The target is the transcriptional regulatory protein PtsJ from Bacillales, possibly a single domain of it.

Target sequence: MHIQLDENSDVQLYRQLANQIIMCIARGELKIGDALPSVRTIAHDLNINVNTVSKSYHELADRGVIELKQKAKAEIVIAHNFENSMEQLEEAMKPILAQAFANGIDKQTIEKTTKKMMKKWKLKDLHTNKSPMQEKILS

Starting minibinder sequence: PSEEEQKRQAFQVYRLFVRARQALARHGPDSAEFRYWISLFVVAERRYGDNEFFRRFKNRLLQ

Predicted starting complex, target first:
Amino acid sequence: MHIQLDENSDVQLYRQLANQIIMCIARGELKIGDALPSVRTIAHDLNINVNTVSKSYHELADRGVIELKQKAKAEIVIAHNFENSMEQLEEAMKPILAQAFANGIDKQTIEKTTKKMMKKWKLKDLHTNKSPMQEKILS
Amino acid sequence: PSEEEQKRQAFQVYRLFVRARQALARHGPDSAEFRYWISLFVVAERRYGDNEFFRRFKNRLLQ
């Protein structure tokens, strides 16, 4: 799990940590069902305040990325709302795309860059050998 | 995992199965909604598919 924080950034450390954990999931370094390290372990390893890590974990839980457990480590879970996820994606992309166009980056370049970035991400797996349950879905 | 955790995991996989079938029926195999639910189901099945309680659901569905 590779986490890099920048104390000179305009983005608060707890939000940086939350975003870095999401990036680990996208890269396949963390998987659905994996336990996250304890708040204390992360705080020690990154040399940051325990309360900052706790706040990051609560933000991740609020965003539906993890489930906090009383006597166990937090677990990475699946988001269960397609329409909400698509709405969040579209609203987040609008200002990024608008700025890219304003800076002279054309559509073809945006598409190529996006495909290159996602080549490293491992969440899509529809074209592997299908299980009997997958075949049942398609029937 | 405890018995309760296994049951919750199995139910999660089952819910994703149902949502993928519903999305396929409503929106077709090339839709973003179906791709979303089927991708989540594939991941969940690989992680939890050998769970005893999910096997019981699977056996009833595939009979």
């Amino acid at each position: 799990m590779h986490i890099q924080l920048d104390e000179n950034s305009d983005v608060q450390l707890y939000r940086q940590l939350a975003n870095q954990i999401i990036m680990c999931i996208a890269r396949g370094e963390l998987k659905i069902g994996d336990a996250l390290p304890s708040v204390r372990t992360i705080a020690h390893d990154l040399n940051i305040n325990v309360n900052t890590v706790s706040k990051s974990y609560h933000e991740l839980a609020d965003r539906g990325v993890i489930e906090l457990k009383q006597k166990a480590k937090a677990e990475i879970v699946i988001a269960h709302n397609f329409e909400n996820s698509m709405e969040q994606l579209e609203e987040a992309m609008k200002p990024i795309l608008a700025q890219a166009f304003a800076n002279g980056i054309d559509k073809q370049t945006i598409e190529k860059t996006t495909k290159k970035m996602m080549k490293k991400w491992k969440l899509k797996d529809l074209h592997t050998n299908k299980s009997p349950m997958q075949e049942k879905i398609l029937s | 995992p405890s018995e309760e955790e296994q049951k919750r995991q199995a139910f999660q996989v089952y819910r994703l199965f149902v949502r993928a079938r519903q999305a396929l029926a409503r929106h077709g195999p090339d839709s973003a909604e179906f791709r979303y639910w089927i991708s989540l189901f594939v991941v969940a099945e690989r992680r939890y598919g050998d769970n005893e309680f999910f096997r019981r659901f699977k056996n009833r569905l595939l009979q």

All structures and binding effects here are predictions from modelled interfaces, not measurements.

## Variant 1

The binder takes F17->D, A20->K, Y48->W and F54->L. F17 lies against target M133, K136 and I137, A20 against I137, and F54 against M133, while Y48 hydrogen-bonds to target E75.

The predicted effect on binding is negative, and the complex cannot be modelled with confidence. Placing charges against nonpolar M133 and I137 is a plausible cost, though no replacement is tested alone.

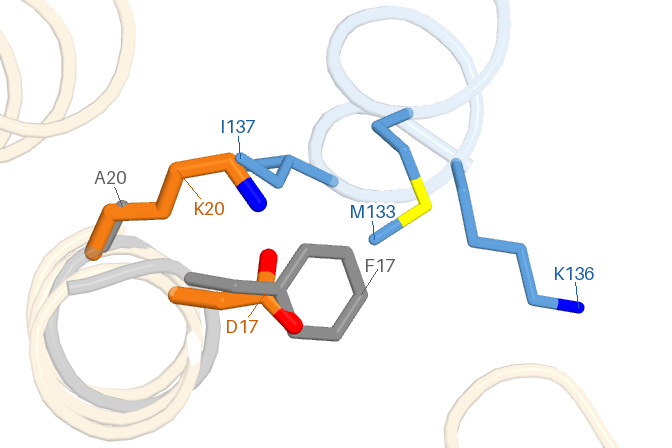
F17->D and A20->K are overlaid on the parent's pose near target M133, K136 and I137, with old side chains gray, new ones orange and target residues blue. Throughout, dashed lines are the polar contacts of just the one model drawn; some don't hold up in repeat predictions, and the text doesn't count them.

## Variant 2

Y36->F removes a hydroxyl from binder helix 2. The tyrosine rests on target N81 and F82 and hydrogen-bonds to S85.

Predicted binding after Y36->F is weaker, with no reliable pose. Since the ring is kept, the hydroxyl and its bond to S85 probably matter.

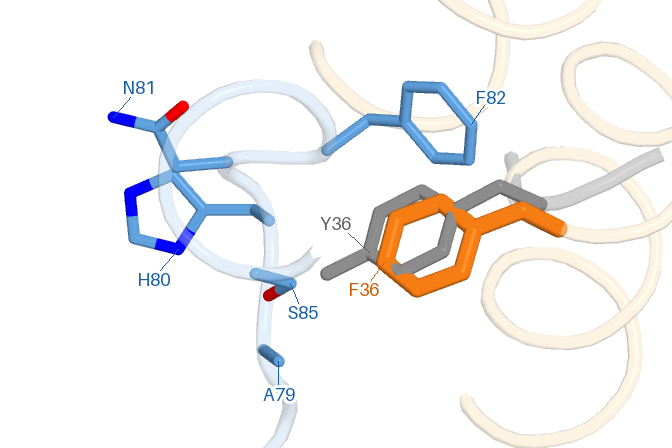
Y36->F is shown with target A79, H80, N81, F82 and S85.

## Variant 3

K58->F changes a residue in binder helix 3 that leans on target M133.

The affinity prediction goes down, and the binder's placement is uncertain. Methionine often pairs well with aromatic rings, but this one may be too bulky for a spot already shared with binder F54, L61 and L62.

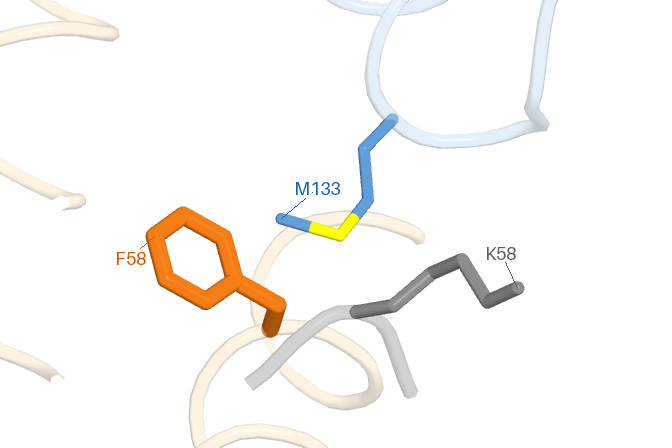
K58->F is shown beside target M133.

## Variant 4

W37->Y shrinks an aromatic residue in binder helix 2 that sits against target H80 and F82.

I'd call W37->Y a predicted winner for binding, and it enters the parent sequence. Y37 stays against F82 and adds a hydrogen bond to its backbone, suggesting that a smaller ring with a polar tip suits this site. Binder Q12 now reaches target A79 and Y36 reaches H80, while I38 and L40 lose their packing on target L126 and I78, respectively.

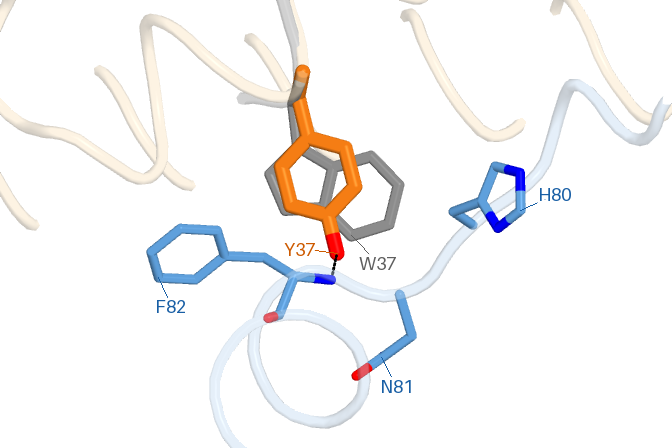
W37->Y is shown with target H80, N81 and F82.

## Variant 5

R47->V shortens a residue in binder helix 2 that lies on target G33 and hydrogen-bonds to its backbone.

With R47->V, the complex is expected to form about as readily, and the parent sequence stays. V47 only grazes target I32 and G33. The lost bond may be worth little, or may be offset as binder L40 regains target I78.

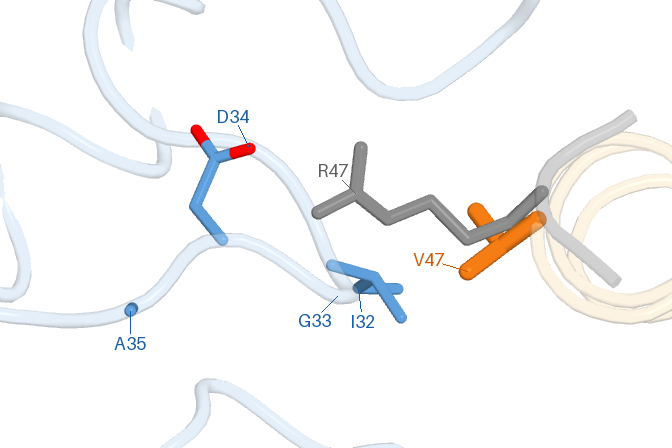
R47->V is shown with target I32, G33, D34 and A35.

## Variant 6

The binder replacements are F17->D, Y36->V, F41->Y and R46->Q. F17 contacts target M133, K136 and I137, and F41 contacts M133, Q134 and I137. Y36 spans target H80, N81 and F82 and bonds to S85, while R46 just brushes D125 and H127.

The computed consequence is greatly weakened binding, without a trustworthy pose. Both F17->D and loss of the Y36 hydroxyl recur from earlier weakened variants, making them likely contributors.

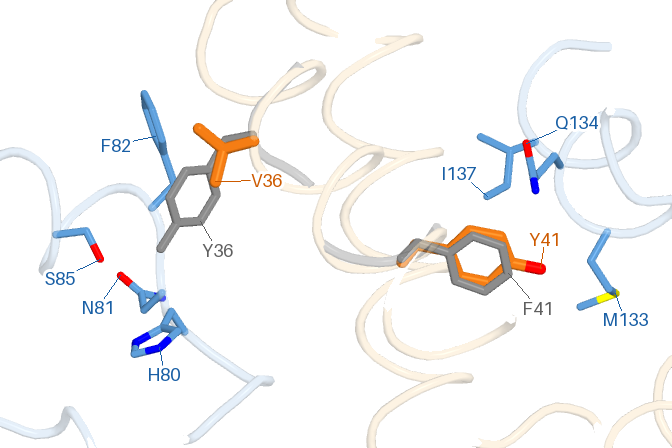
Y36->V and F41->Y are overlaid on the parent's pose with target H80, N81, F82, S85, M133, Q134 and I137.

## Variant 7

This binder combines Q12->F, E33->R, E45->K and Y48->E. Q12 touches target A79 and E33 touches F82. E45 hydrogen-bonds to target S131 and Q134, and Y48 bonds to E75 while resting on I78.

The modelled effect on binding is strongly negative, and no dependable pose emerges. Lysine cannot accept hydrogen bonds as E45 does, and E48 could repel target E75, but these effects cannot be separated.

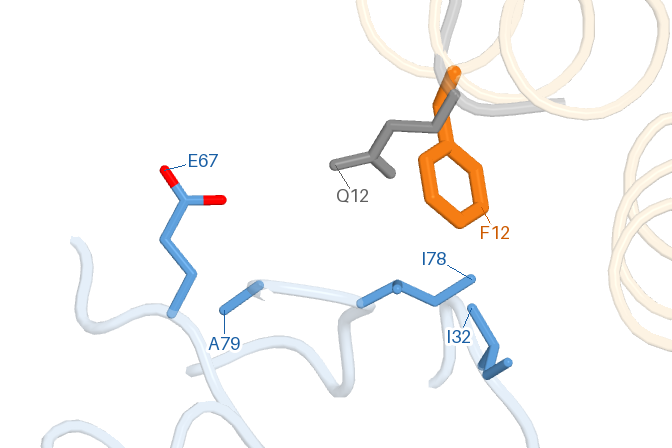
Q12->F is shown with target I32, E67, I78 and A79.

## Variant 8

The binder takes R15->Q, L24->K, L40->N and L61->A. R15 has no stable target contact, L24 lies on target L138, and L61 on M133. L40 only skims target I32, I78, H80 and K124.

Predicted binding is much stronger, and all four replacements join the parent sequence. K24 hydrogen-bonds to the backbone of target I137, L138 and S139, and N40 to the backbone of A79. Q15 lightly touches target H80, as A61 does M133 and K136. Binder Y36 also gains a bond to the backbone of target N81.

Lysine suits the exposed carbonyls at the end of a helix, and asparagine can pair with a loop's backbone. These bonds plausibly explain the gain, although the credit belongs to the set.

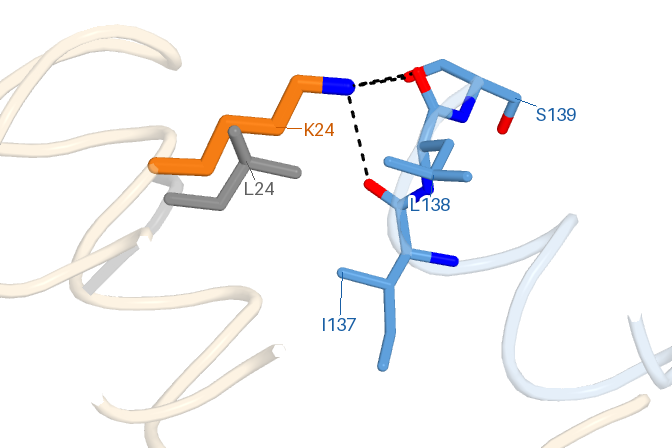
L24->K is shown with target I137, L138 and S139.

## Variant 9

Q12->L in binder helix 1 comes with K58->A in helix 3. In the parent sequence, Q12 touches target H80 and K58 touches M133.

The affinity prediction goes up, and both are carried forward. L12 covers target I78 as well as H80, and A58 keeps the M133 contact. Binder F57 now reaches M133, and the backbone of A61 bonds to target K136. Leucine may bury more nonpolar surface, while alanine may let helix 3 settle closer, consistent with the cost of phenylalanine there. Neither is isolated.

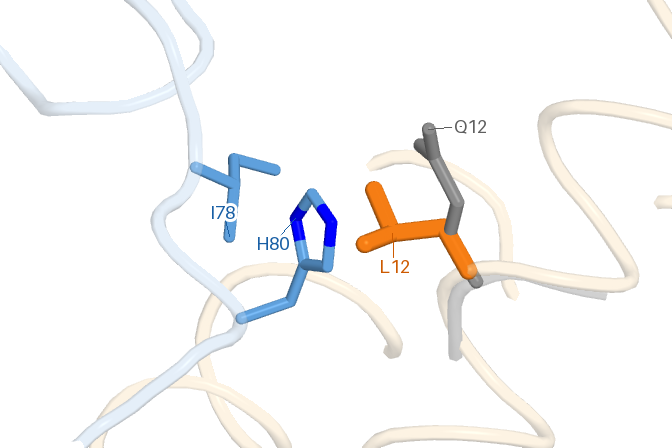
Q12->L is shown with target I78 and H80.

## Variant 10

E45->L changes the residue in binder helix 2 that hydrogen-bonds to target S131 and Q134.

I'd call E45->L a heavy loser for predicted binding. L45 rests on S131 but cannot replace the hydrogen bonds. Binder F17, R21 and F54 also lose contact with target K136, I137 and M133, respectively. The glutamate therefore seems to hold this target helix in position, which also fits the result with E45->K.

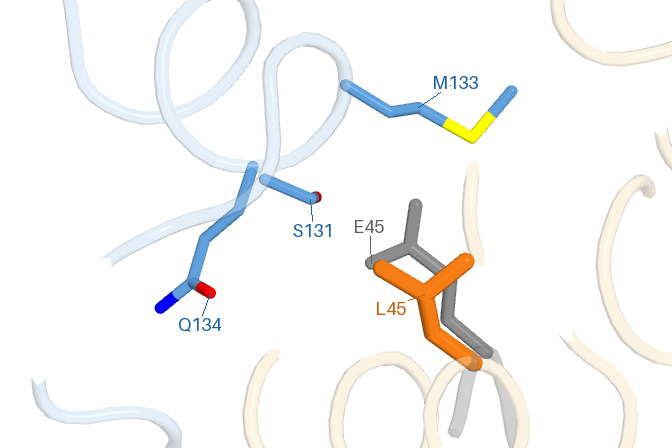
E45->L is shown with target S131, M133 and Q134.

## Variant 11

V43->I and R47->A both lie in binder helix 2. V43 contacts target I32, I78 and K124. R47 lies on target G33, bonds to its backbone and now forms a salt bridge with E75.

With this pair, the complex is predicted to form less readily. I43 keeps I32 and I78 but not K124, A47 touches only I32, and binder A44 leaves I78. Losing the salt bridge may contribute, since the neutral R47->V was made in a parent sequence without it, but isoleucine could also be responsible.

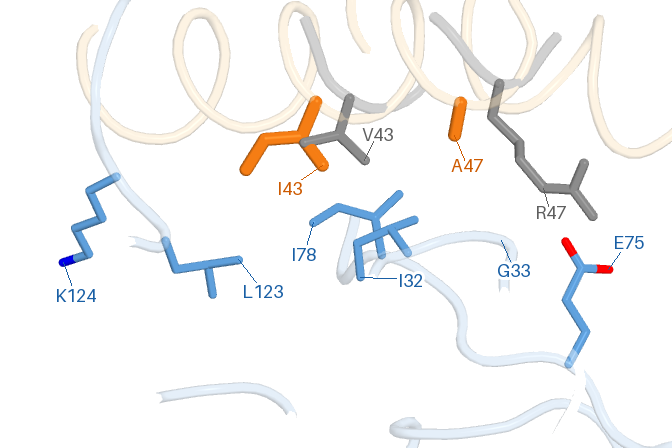
V43->I and R47->A are shown with target I32, G33, E75, I78, L123 and K124.

## Variant 12

The binder takes V43->L and R46->E. V43 sits among target I32, I78 and K124, while R46 grazes D125.

The computed consequence is roughly preserved binding, and neither replacement is kept. L43 retains only I32, E46 has no lasting target contact, and binder Y36 gains target H80. Position 46 appears peripheral enough to tolerate a charge reversal.

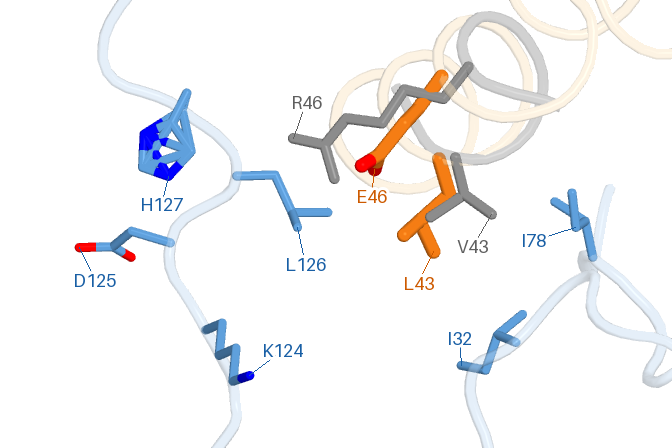
V43->L and R46->E are shown with target I32, I78, K124, D125, L126 and H127.

## Variant 13

F34->I accompanies N40->L, which restores the binder's starting residue. F34 lies against target I137 and L138, and N40 hydrogen-bonds to target K124 and the backbone of A79.

The predicted effect on binding is sharply negative. I34 hardly reaches its partners, and L40 trades the hydrogen bonds for contact with target I78. Binder L12 and L16 leave target H80, and E5 loses its salt bridge with target K69. Both the shorter side chain at 34 and the lost polar group at 40 could account for this.

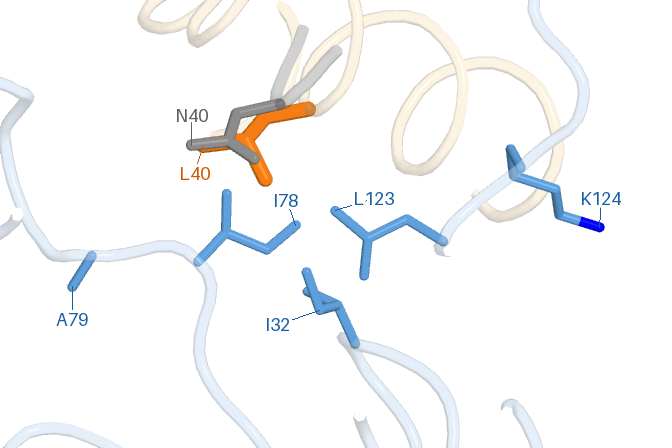
N40->L is shown with target I32, I78, A79, L123 and K124.

## Variant 14

The binder replacements are R19->L, R21->E, F41->L and R47->F. R19 bonds to the backbone of target H80, and R21 lies on I137 and the like-charged K136. F41 contacts target M133, Q134 and I137, while R47 engages G33 and E75.

Modelled binding is much weaker, and the pose is unresolved. Any attraction between E21 and target K136 is probably outweighed by losing polar contacts and the F41 ring, in unknown proportions.

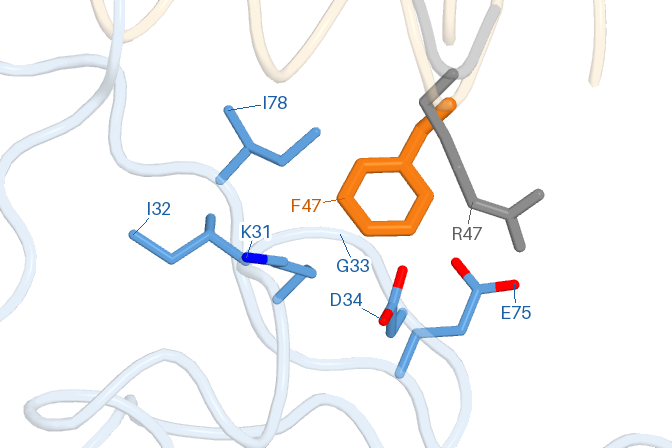
R47->F is overlaid on the parent's pose with target K31, I32, G33, D34, E75 and I78.

## Variant 15

A20->L and A61->T enlarge two binder alanines. A20 touches target I137, and the backbone of A61 bonds to target K136.

The affinity prediction goes down. L20 stays on I137, and T61 keeps the bond while adding contact with M133 and K136. However, binder F17 leaves K136 and A32 leaves target F82. The added bulk may shift a close fit, though the contacts do not clearly explain the loss.

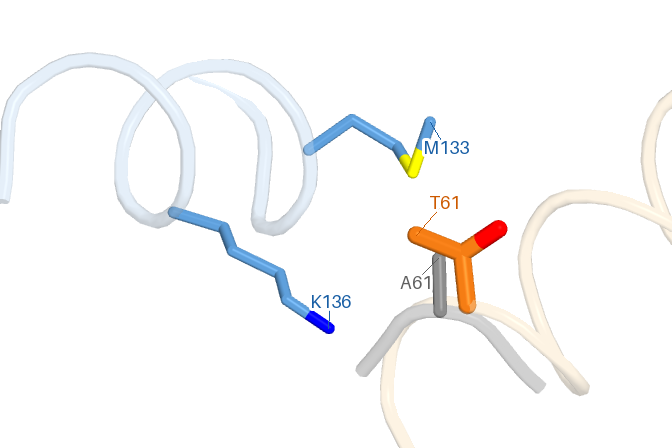
A61->T is shown with target M133 and K136.

## Variant 16

A44->S adds a hydroxyl to a residue in binder helix 2 that touches target I78.

I'd call A44->S neutral for predicted binding, and the parent sequence keeps alanine. S44 maintains the contact without gaining a hydrogen bond to the target, so either small side chain seems to fit.

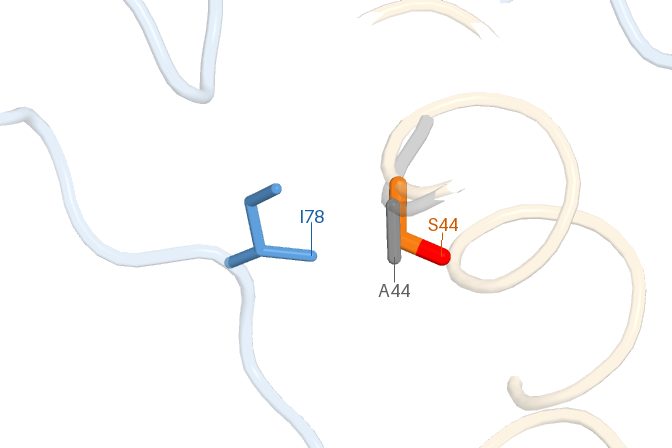
A44->S is shown beside target I78.

## Variant 17

Y48->K changes the residue in binder helix 2 that hydrogen-bonds to target E75.

With Y48->K, the complex is expected to form far less readily. Despite its complementary charge, K48 finds no stable target partner. The rigid tyrosine probably positions its hydroxyl in a way flexible lysine cannot mimic. Variants containing tryptophan or glutamate here also fare worse, though alongside other replacements.

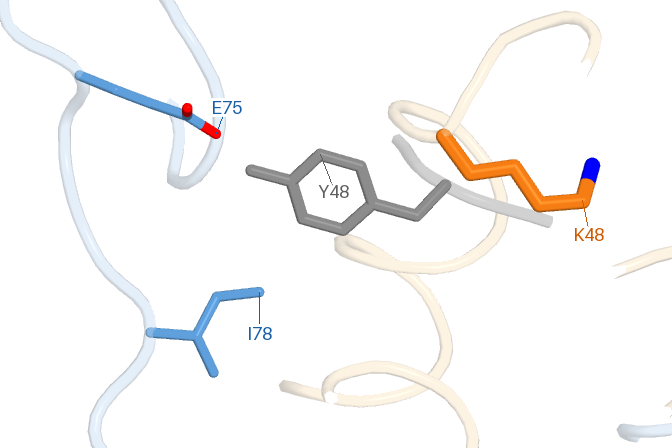
Y48->K is shown with target E75 and I78.

## Resulting design

The best design overall is variant 9, carrying Q12->L, R15->Q, L24->K, W37->Y, L40->N, K58->A and L61->A. Its interface is confidently modelled, and its predicted binding is far stronger than that of the starting design.

Final sequence: PSEEEQKRQAFLVYQLFVRARQAKARHGPDSAEFRYYISNFVVAERRYGDNEFFRRFANRALQ

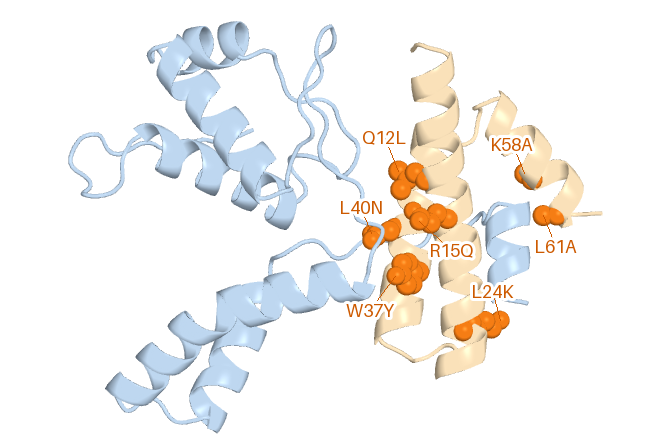
The final complex shows the target in pale blue and the binder in pale orange, with side chains that differ from the start as orange spheres.

Around target M133, I137 and L138, the predictions favor a nonpolar surface built from binder F17, F34, F41, F54, F57 and L62, with small residues at 20, 58 and 61. Binder E45 and K24 flank it, bonding to target S131 and Q134 and to the terminal backbone, respectively. Along target I78 to S85, they favor binder tyrosines at 36 and 37, hydrogen-bond donors R19 and N40, and nonpolar L12. Target E75 is best met by binder Y48, with R47 nearby.

The predictions argue most directly against removing the binder's Y36 hydroxyl, or placing leucine at 45, lysine at 48 or phenylalanine at 58. Combined replacements also suggest avoiding charge at 17 and extra bulk at 20 and 61.